Scientist: How does a nanobody grip a site where a few hydrophobic side chains lie among many charged ones? The target is a Mycobacterium protein annotated as a cullin.

Target sequence: MRALLPFADGRAESAMESEARLVMIDRGLPLPELQHPIVGRDGELWRVDFAWPTTRLAAEYESIDWHVGREAMLRDKTRWAKIQELGWTIIPIVVDDVRREPDRLADRIATHLNRPRLAS

Starting nanobody: QVQLVESGGGLVQAGGSLTLSCVASGRTFSIDYMGWFRQAPGKEREFVAAIWLSKGDTNYADSVKGRFTISRDDAKNTVYLQMNSLKPEETAVYYCAAWDLSRPTKYNSFRSYWGQGTQVTVSS

Predicted starting complex, target first:
């Protein structure tokens, strides 16, 4: 279908987010809101890559980046925990979900939206 | 260096309406999300409503959907909270908040600024 090349900077995240969005469109999922802000109880504000706010479902592309330090990983886990405490479900998306198993990715999202994926 | 000043609070009867204003000043060019929290006596602070200034998208706490409307006036660096059908349990100090979205970081919260609050009292 399409060739995806990893990048060393934030452009790789942007490209993979676009590719994941196309998987969702191609498989008939409701379109998510992109870069959706979520406000925490303490007045924190984070963004998530994809959101379906009415069901409080979010999805985020997770790159494997060996330059990410331990502190950044702990902050990300803390962010996820706080968002989930607000009643959100967060689904991680990795490159193999998009490139090798797009039907399974769509089915996983549809299951959390509590709706069957439409057959094409 | 962003200052937020709320106004418009006061006493109103249950079922009534009130409009809150929040004026932002200082280095506001990077502020792209603004909203309202409230804190009733003896309770934790809670989210009420927010607006994404550049896109116009709004977000509301479930308890206020359909009764409260957040809006903005770009020319005056001001956001408003129109509160209709007010209930006595909505008595609280209402705080304006703003977030600097110019330095995106997936792992950290965006920098926030807060006003001093304005008292809203809803009598039964």

Colleague: It must cover nonpolar surface without leaving buried charges unpaired. The structures and outcomes here come from a prediction model, not measurement, and real binding may differ. Numbering runs sequentially along each chain rather than by an antibody scheme.

Scientist: Take W52Y, W99R and K106Q together. The binder's Trp52, in CDR2, rests on target Pro37. In CDR3, Trp99 contacts target Val39, Gly43 and Leu45, while Lys106 pairs with target Asp49. Is this variant predicted to outperform the start?

Colleague: No, it falls far short, with no reliable pose. Putting a charge against Val39 and Leu45 could hurt, as could losing the salt bridge, but the effects cannot be separated.

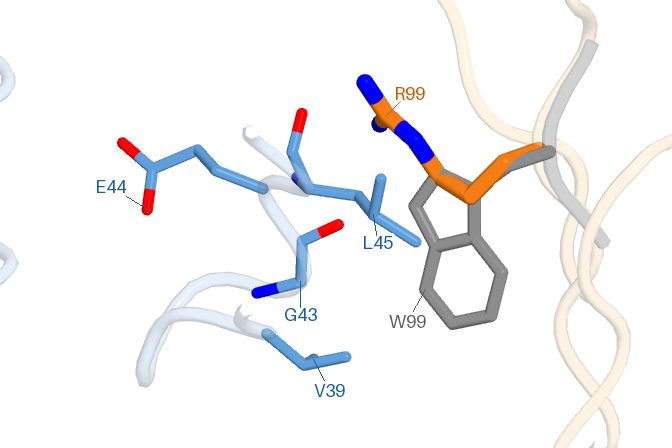
W99R laid onto the earlier pose near target Val39 and Leu45, with the old side chain gray, the new orange and target residues blue. In every panel, a dashed line is a polar contact in that particular model; only those that persist from model to model count as bonds in the text.

Scientist: Tyr33, in the binder's CDR1, lies against target Pro37, Val39 and Leu45. How does Y33D alter the interaction?

Colleague: The predicted interaction is diminished, so the start remains the incumbent. The pose is uncertain, but a short carboxylate probably covers that nonpolar patch poorly.

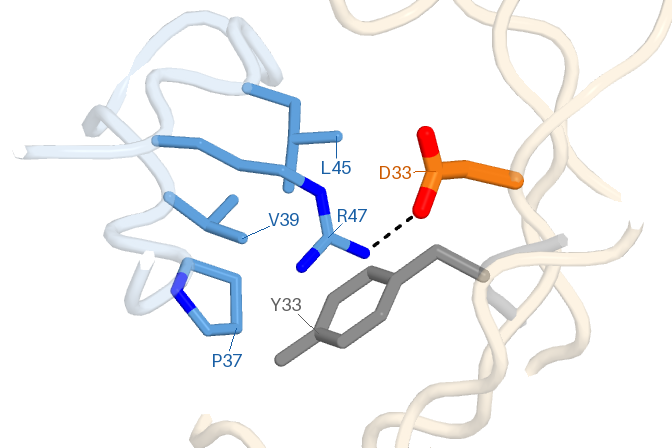
Y33D beside target Pro37, Val39, Leu45 and Arg47.

Scientist: Y33S replaces that same ring, alongside S109N and F110L in CDR3. Ser109 and Phe110 both hydrogen-bond to target Leu45's backbone, and touch target Glu44 and Arg47 respectively. Is this variant worth pursuing?

Colleague: No, it is expected to bind far worse, and cannot be placed confidently. Removing two aromatic rings may cost packing, though no single edit can be blamed.

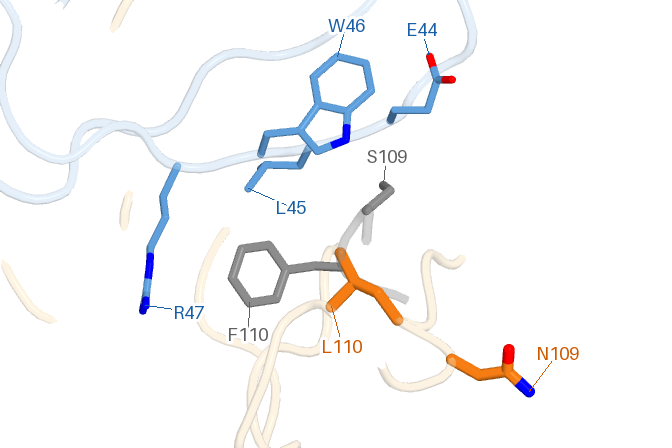
S109N and F110L laid onto the earlier pose near target Glu44, Leu45, Trp46 and Arg47.

Scientist: Is S109F alone neutral, replacing the serine beside target Glu44 and Leu45?

Colleague: No, it is predicted to be detrimental. No dependable pose emerges, but a phenyl ring may be too bulky so near the target's backbone.

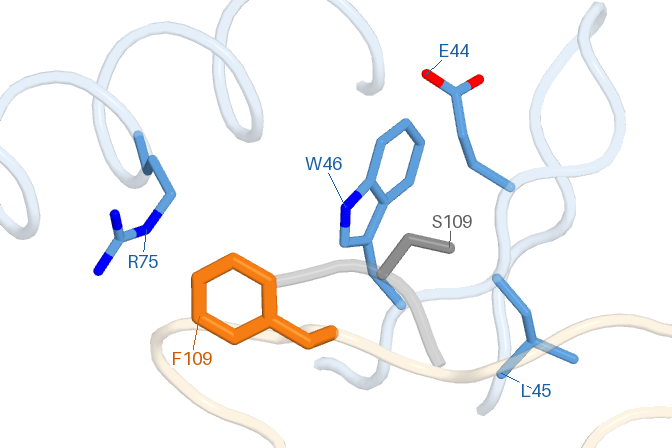
S109F laid onto the earlier pose near target Glu44, Leu45, Trp46 and Arg75.

Scientist: The binder's Asp57, in CDR2, sits close to target Glu33. Does D57S outperform the incumbent?

Colleague: Yes, it is predicted to bind better and becomes the incumbent. Ser57 makes no consistent contact here, so the gain probably comes from relieving repulsion between two carboxylates.

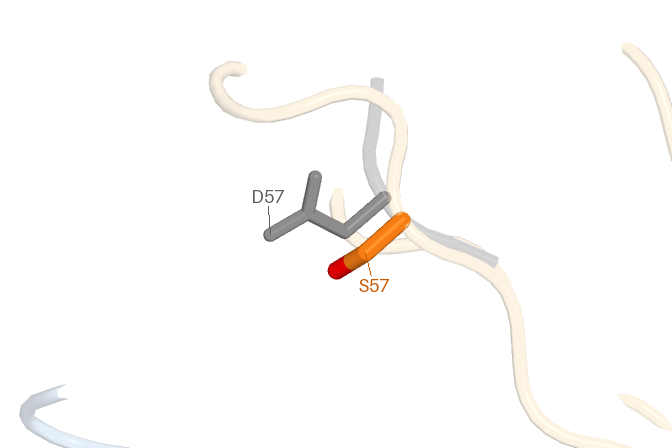
D57S, with no target residue near enough to be drawn.

Scientist: In CDR3, Tyr107 touches target Asp76, Asn108 hydrogen-bonds to target Arg75, and Phe110 lies along target Leu45, Trp46 and Arg47. How do Y107N, N108L and F110K together alter the interaction?

Colleague: The modelled interaction is greatly enhanced, and all three join D57S in the incumbent. The pose shifts: Leu108 meets target Glu44 and Trp46, Lys110 also touches that glutamate, and Asn107 only grazes the surface. The binder's own framework Glu44 gains a salt bridge to target Arg41, while its Tyr33 leaves target Leu45. The whole nanobody may seat better, but no edit earns the credit alone.

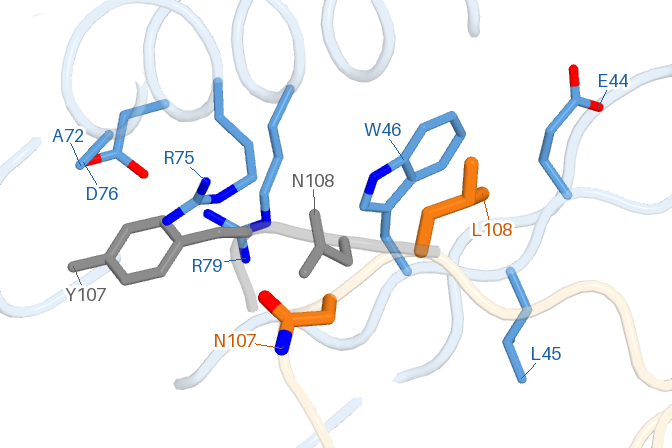
Y107N and N108L among target Glu44, Trp46, Arg75 and Asp76.

Scientist: Binder Ser109 now nestles against target Leu45, their backbones hydrogen-bonded. Is S109G worth pursuing?

Colleague: No, predicted binding is far worse. Glycine keeps the hydrogen bond but loses the packing. Framework contacts with target Gly40, Arg41 and Thr54 also go, although CDR3 gains bonds to target Arg47 and Glu60. Serine may be small enough to fit while steadying the loop better than glycine.

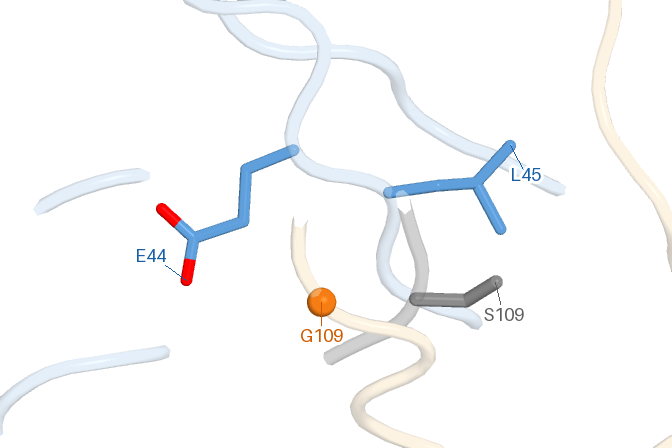
S109G beside target Glu44 and Leu45.

Scientist: In CDR2, Ser57 now hydrogen-bonds to target Glu33, and Asn59 touches target Pro53 and Arg56. Trp99 still covers target Val39 and Leu45. Is combining S57R, N59R and W99T neutral?

Colleague: No, it is computed to be strongly detrimental, with no trustworthy pose. Threonine offers less hydrophobic cover, and Arg59 might repel target Arg56, but neither explanation is tested alone.

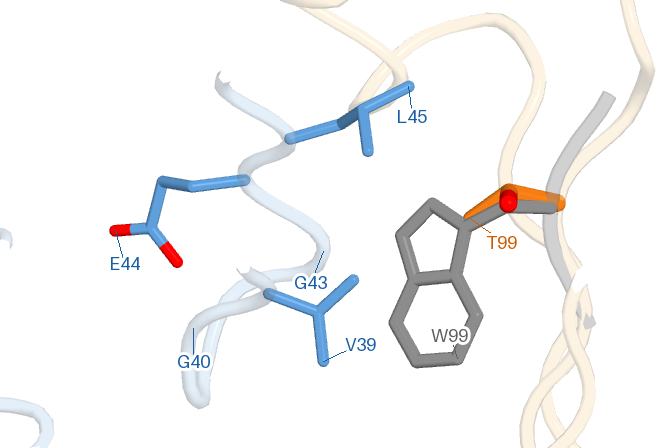
W99T laid onto the earlier pose near target Val39, Gly43 and Leu45.

Scientist: Consider W52S, K55R and K106R. Trp52 now spans target Glu33, Gln35, His36 and Pro37, and its CDR2 neighbor Lys55 brushes Glu33. Lys106 forms salt bridges with target Glu17 and Asp49. Does this variant outperform the incumbent?

Colleague: No, it is predicted to underperform by a wide margin, and its placement is unresolved. Both arginines preserve charge, so losing the large ring is the chemically more drastic change.

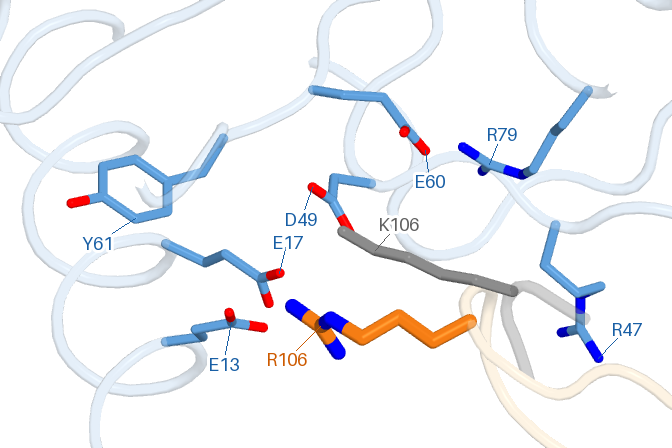
K106R laid onto the earlier pose near target Glu17, Asp49, Glu60 and Arg79.

Scientist: How does K55R alone, at that glancing contact with target Glu33, alter the interaction?

Colleague: It leaves predicted binding about the same, and the incumbent stays. Arg55 just skims target Glu33 and Leu34, suggesting a peripheral position. Binder Lys106 loses its bridge to target Glu17 without evident cost.

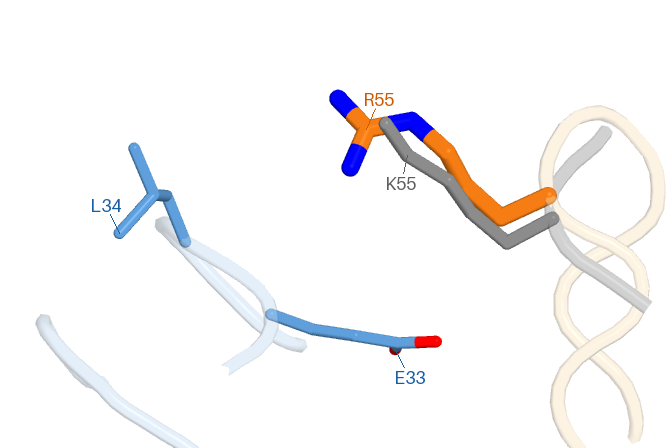
K55R beside target Glu33 and Leu34.

Scientist: Is W52S alone worth pursuing, replacing the ring over target Gln35, His36 and Pro37?

Colleague: No, it is expected to bind far worse, and no convincing pose forms. Serine presumably cannot cover that stretch of strand. This edit could by itself account for the loss seen when K55R and K106R accompany it.

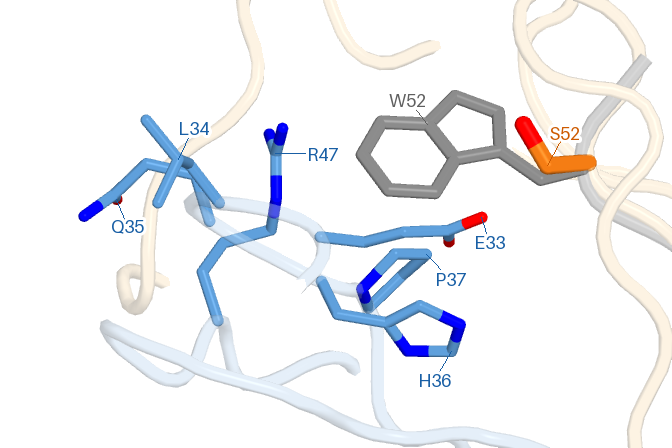
W52S laid onto the earlier pose near target Glu33, Gln35, His36 and Pro37.

Scientist: K106R, N107F and L108N replace the lysine paired with target Glu17 and Asp49, the lightly touching asparagine, and the leucine against target Glu44 and Trp46. Are they neutral together?

Colleague: No, they are predicted to be detrimental. Arg106 bridges to target Asp49 and Glu60 but nears the positive Arg79. Phe107 contacts target Arg75, Asp76 and Arg79, while Asn108 hardly reaches target Leu45. Repulsion, lost leucine packing and fewer framework contacts with target Arg41 may outweigh the gains.

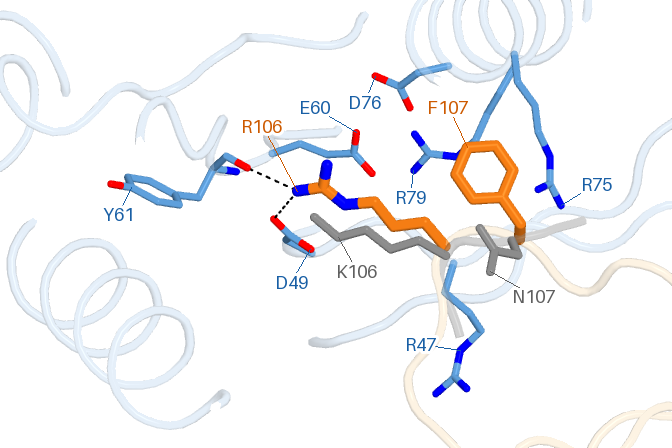
K106R and N107F among target Asp49, Glu60, Arg75, Asp76 and Arg79.

Scientist: Binder Ser57 bonds to target Glu33, CDR3's Leu101 covers target Pro37 and Leu45, and Ser109 adjoins that same Leu45. Does the S57P, L101T and S109H variant outperform the incumbent?

Colleague: No, its computed binding is much poorer, without a reliable pose. Proline lacks the hydroxyl, threonine offers less nonpolar surface, and histidine may crowd the strand, so any could contribute.

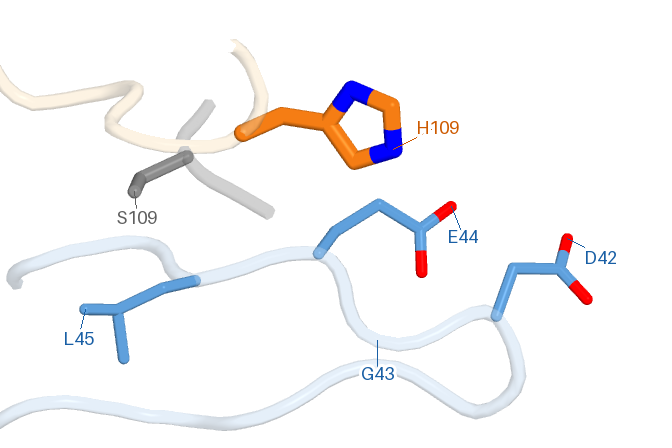
S109H beside target Asp42, Gly43, Glu44 and Leu45.

Scientist: In this incumbent, Tyr33 rests on target His36, Pro37 and Val39. How does Y33D alter the interaction here?

Colleague: The predicted interaction is greatly diminished. The pose shifts, with Asp33 touching target Leu45 and pairing with target Arg47, while framework packing against target Gly40 and Arg41 is lost. The new salt bridge apparently cannot replace the ring and the seating it supports.

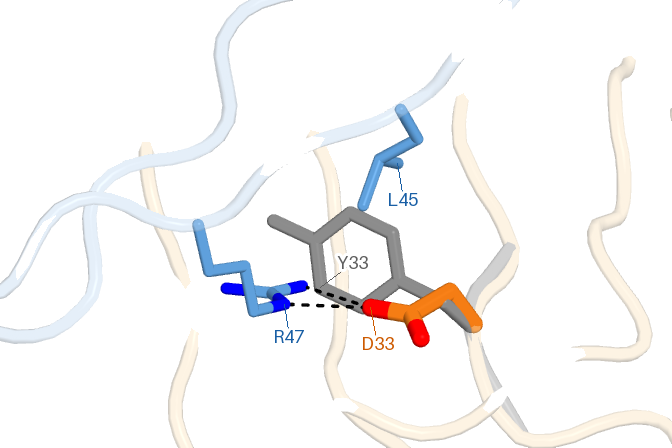
Y33D near target Leu45 and Arg47, with the old binder laid onto the new pose.

Scientist: Y33I changes that ring too, joined by L108M beside target Glu44 and Trp46, and S109D beside target Leu45. Is this variant worth pursuing?

Colleague: No, it is predicted to bind far worse, with no pose firm enough to explain why. Isoleucine lacks a flat aromatic face, and aspartate may be unwelcome near target Glu44.

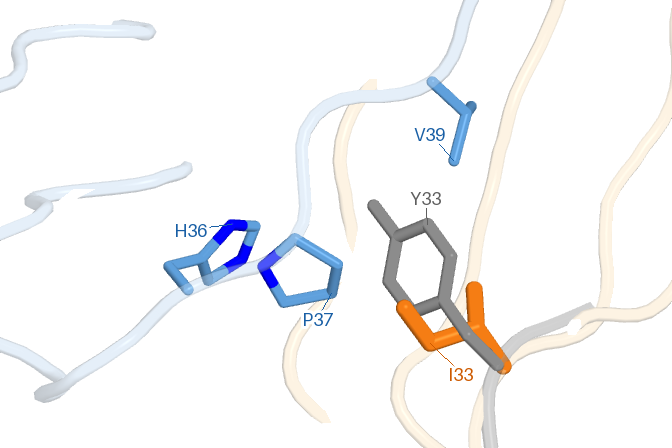
Y33I laid onto the earlier pose near target His36, Pro37 and Val39.

Scientist: Which design comes out best overall?

Colleague: The one carrying D57S, Y107N, N108L and F110K. It is predicted to bind far better than the start, with moderate confidence in its interface.

Final sequence: QVQLVESGGGLVQAGGSLTLSCVASGRTFSIDYMGWFRQAPGKEREFVAAIWLSKGSTNYADSVKGRFTISRDDAKNTVYLQMNSLKPEETAVYYCAAWDLSRPTKNLSKRSYWGQGTQVTVSS

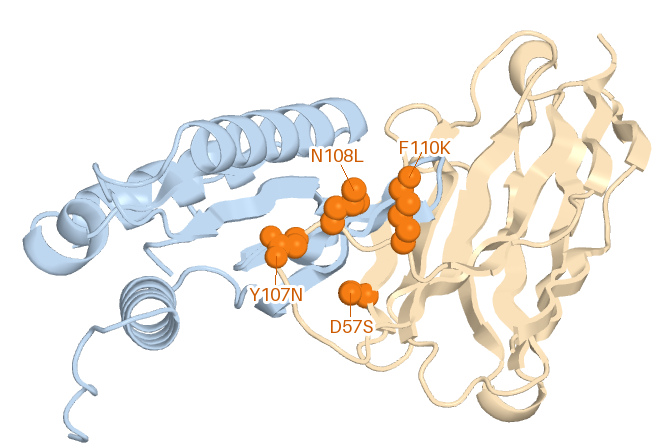
The final complex, with the target pale blue, the binder pale orange and side chains that differ from the start as orange spheres.

Scientist: What does this target want from a binder?

Colleague: The predictions favor broad aromatic cover around target Pro37, Val39 and Leu45. Single edits support the binder's Tyr33 and Trp52, while the case for Trp99 and Leu101 rests on contacts and combined edits. At binder position 109, against the target's strand, serine is preferred to flexible glycine or bulky phenylalanine.

Around that core, they favor neutral Ser57 near target Glu33, and Asn107, Leu108 and Lys110 as a set. Binder Lys106 and Glu44 supply charges complementary to target Asp49 and Arg41, though neither is tested alone. The predictions discourage an acid facing Glu33, crowding at position 109, and trading the central rings for small polar side chains, even when a salt bridge results.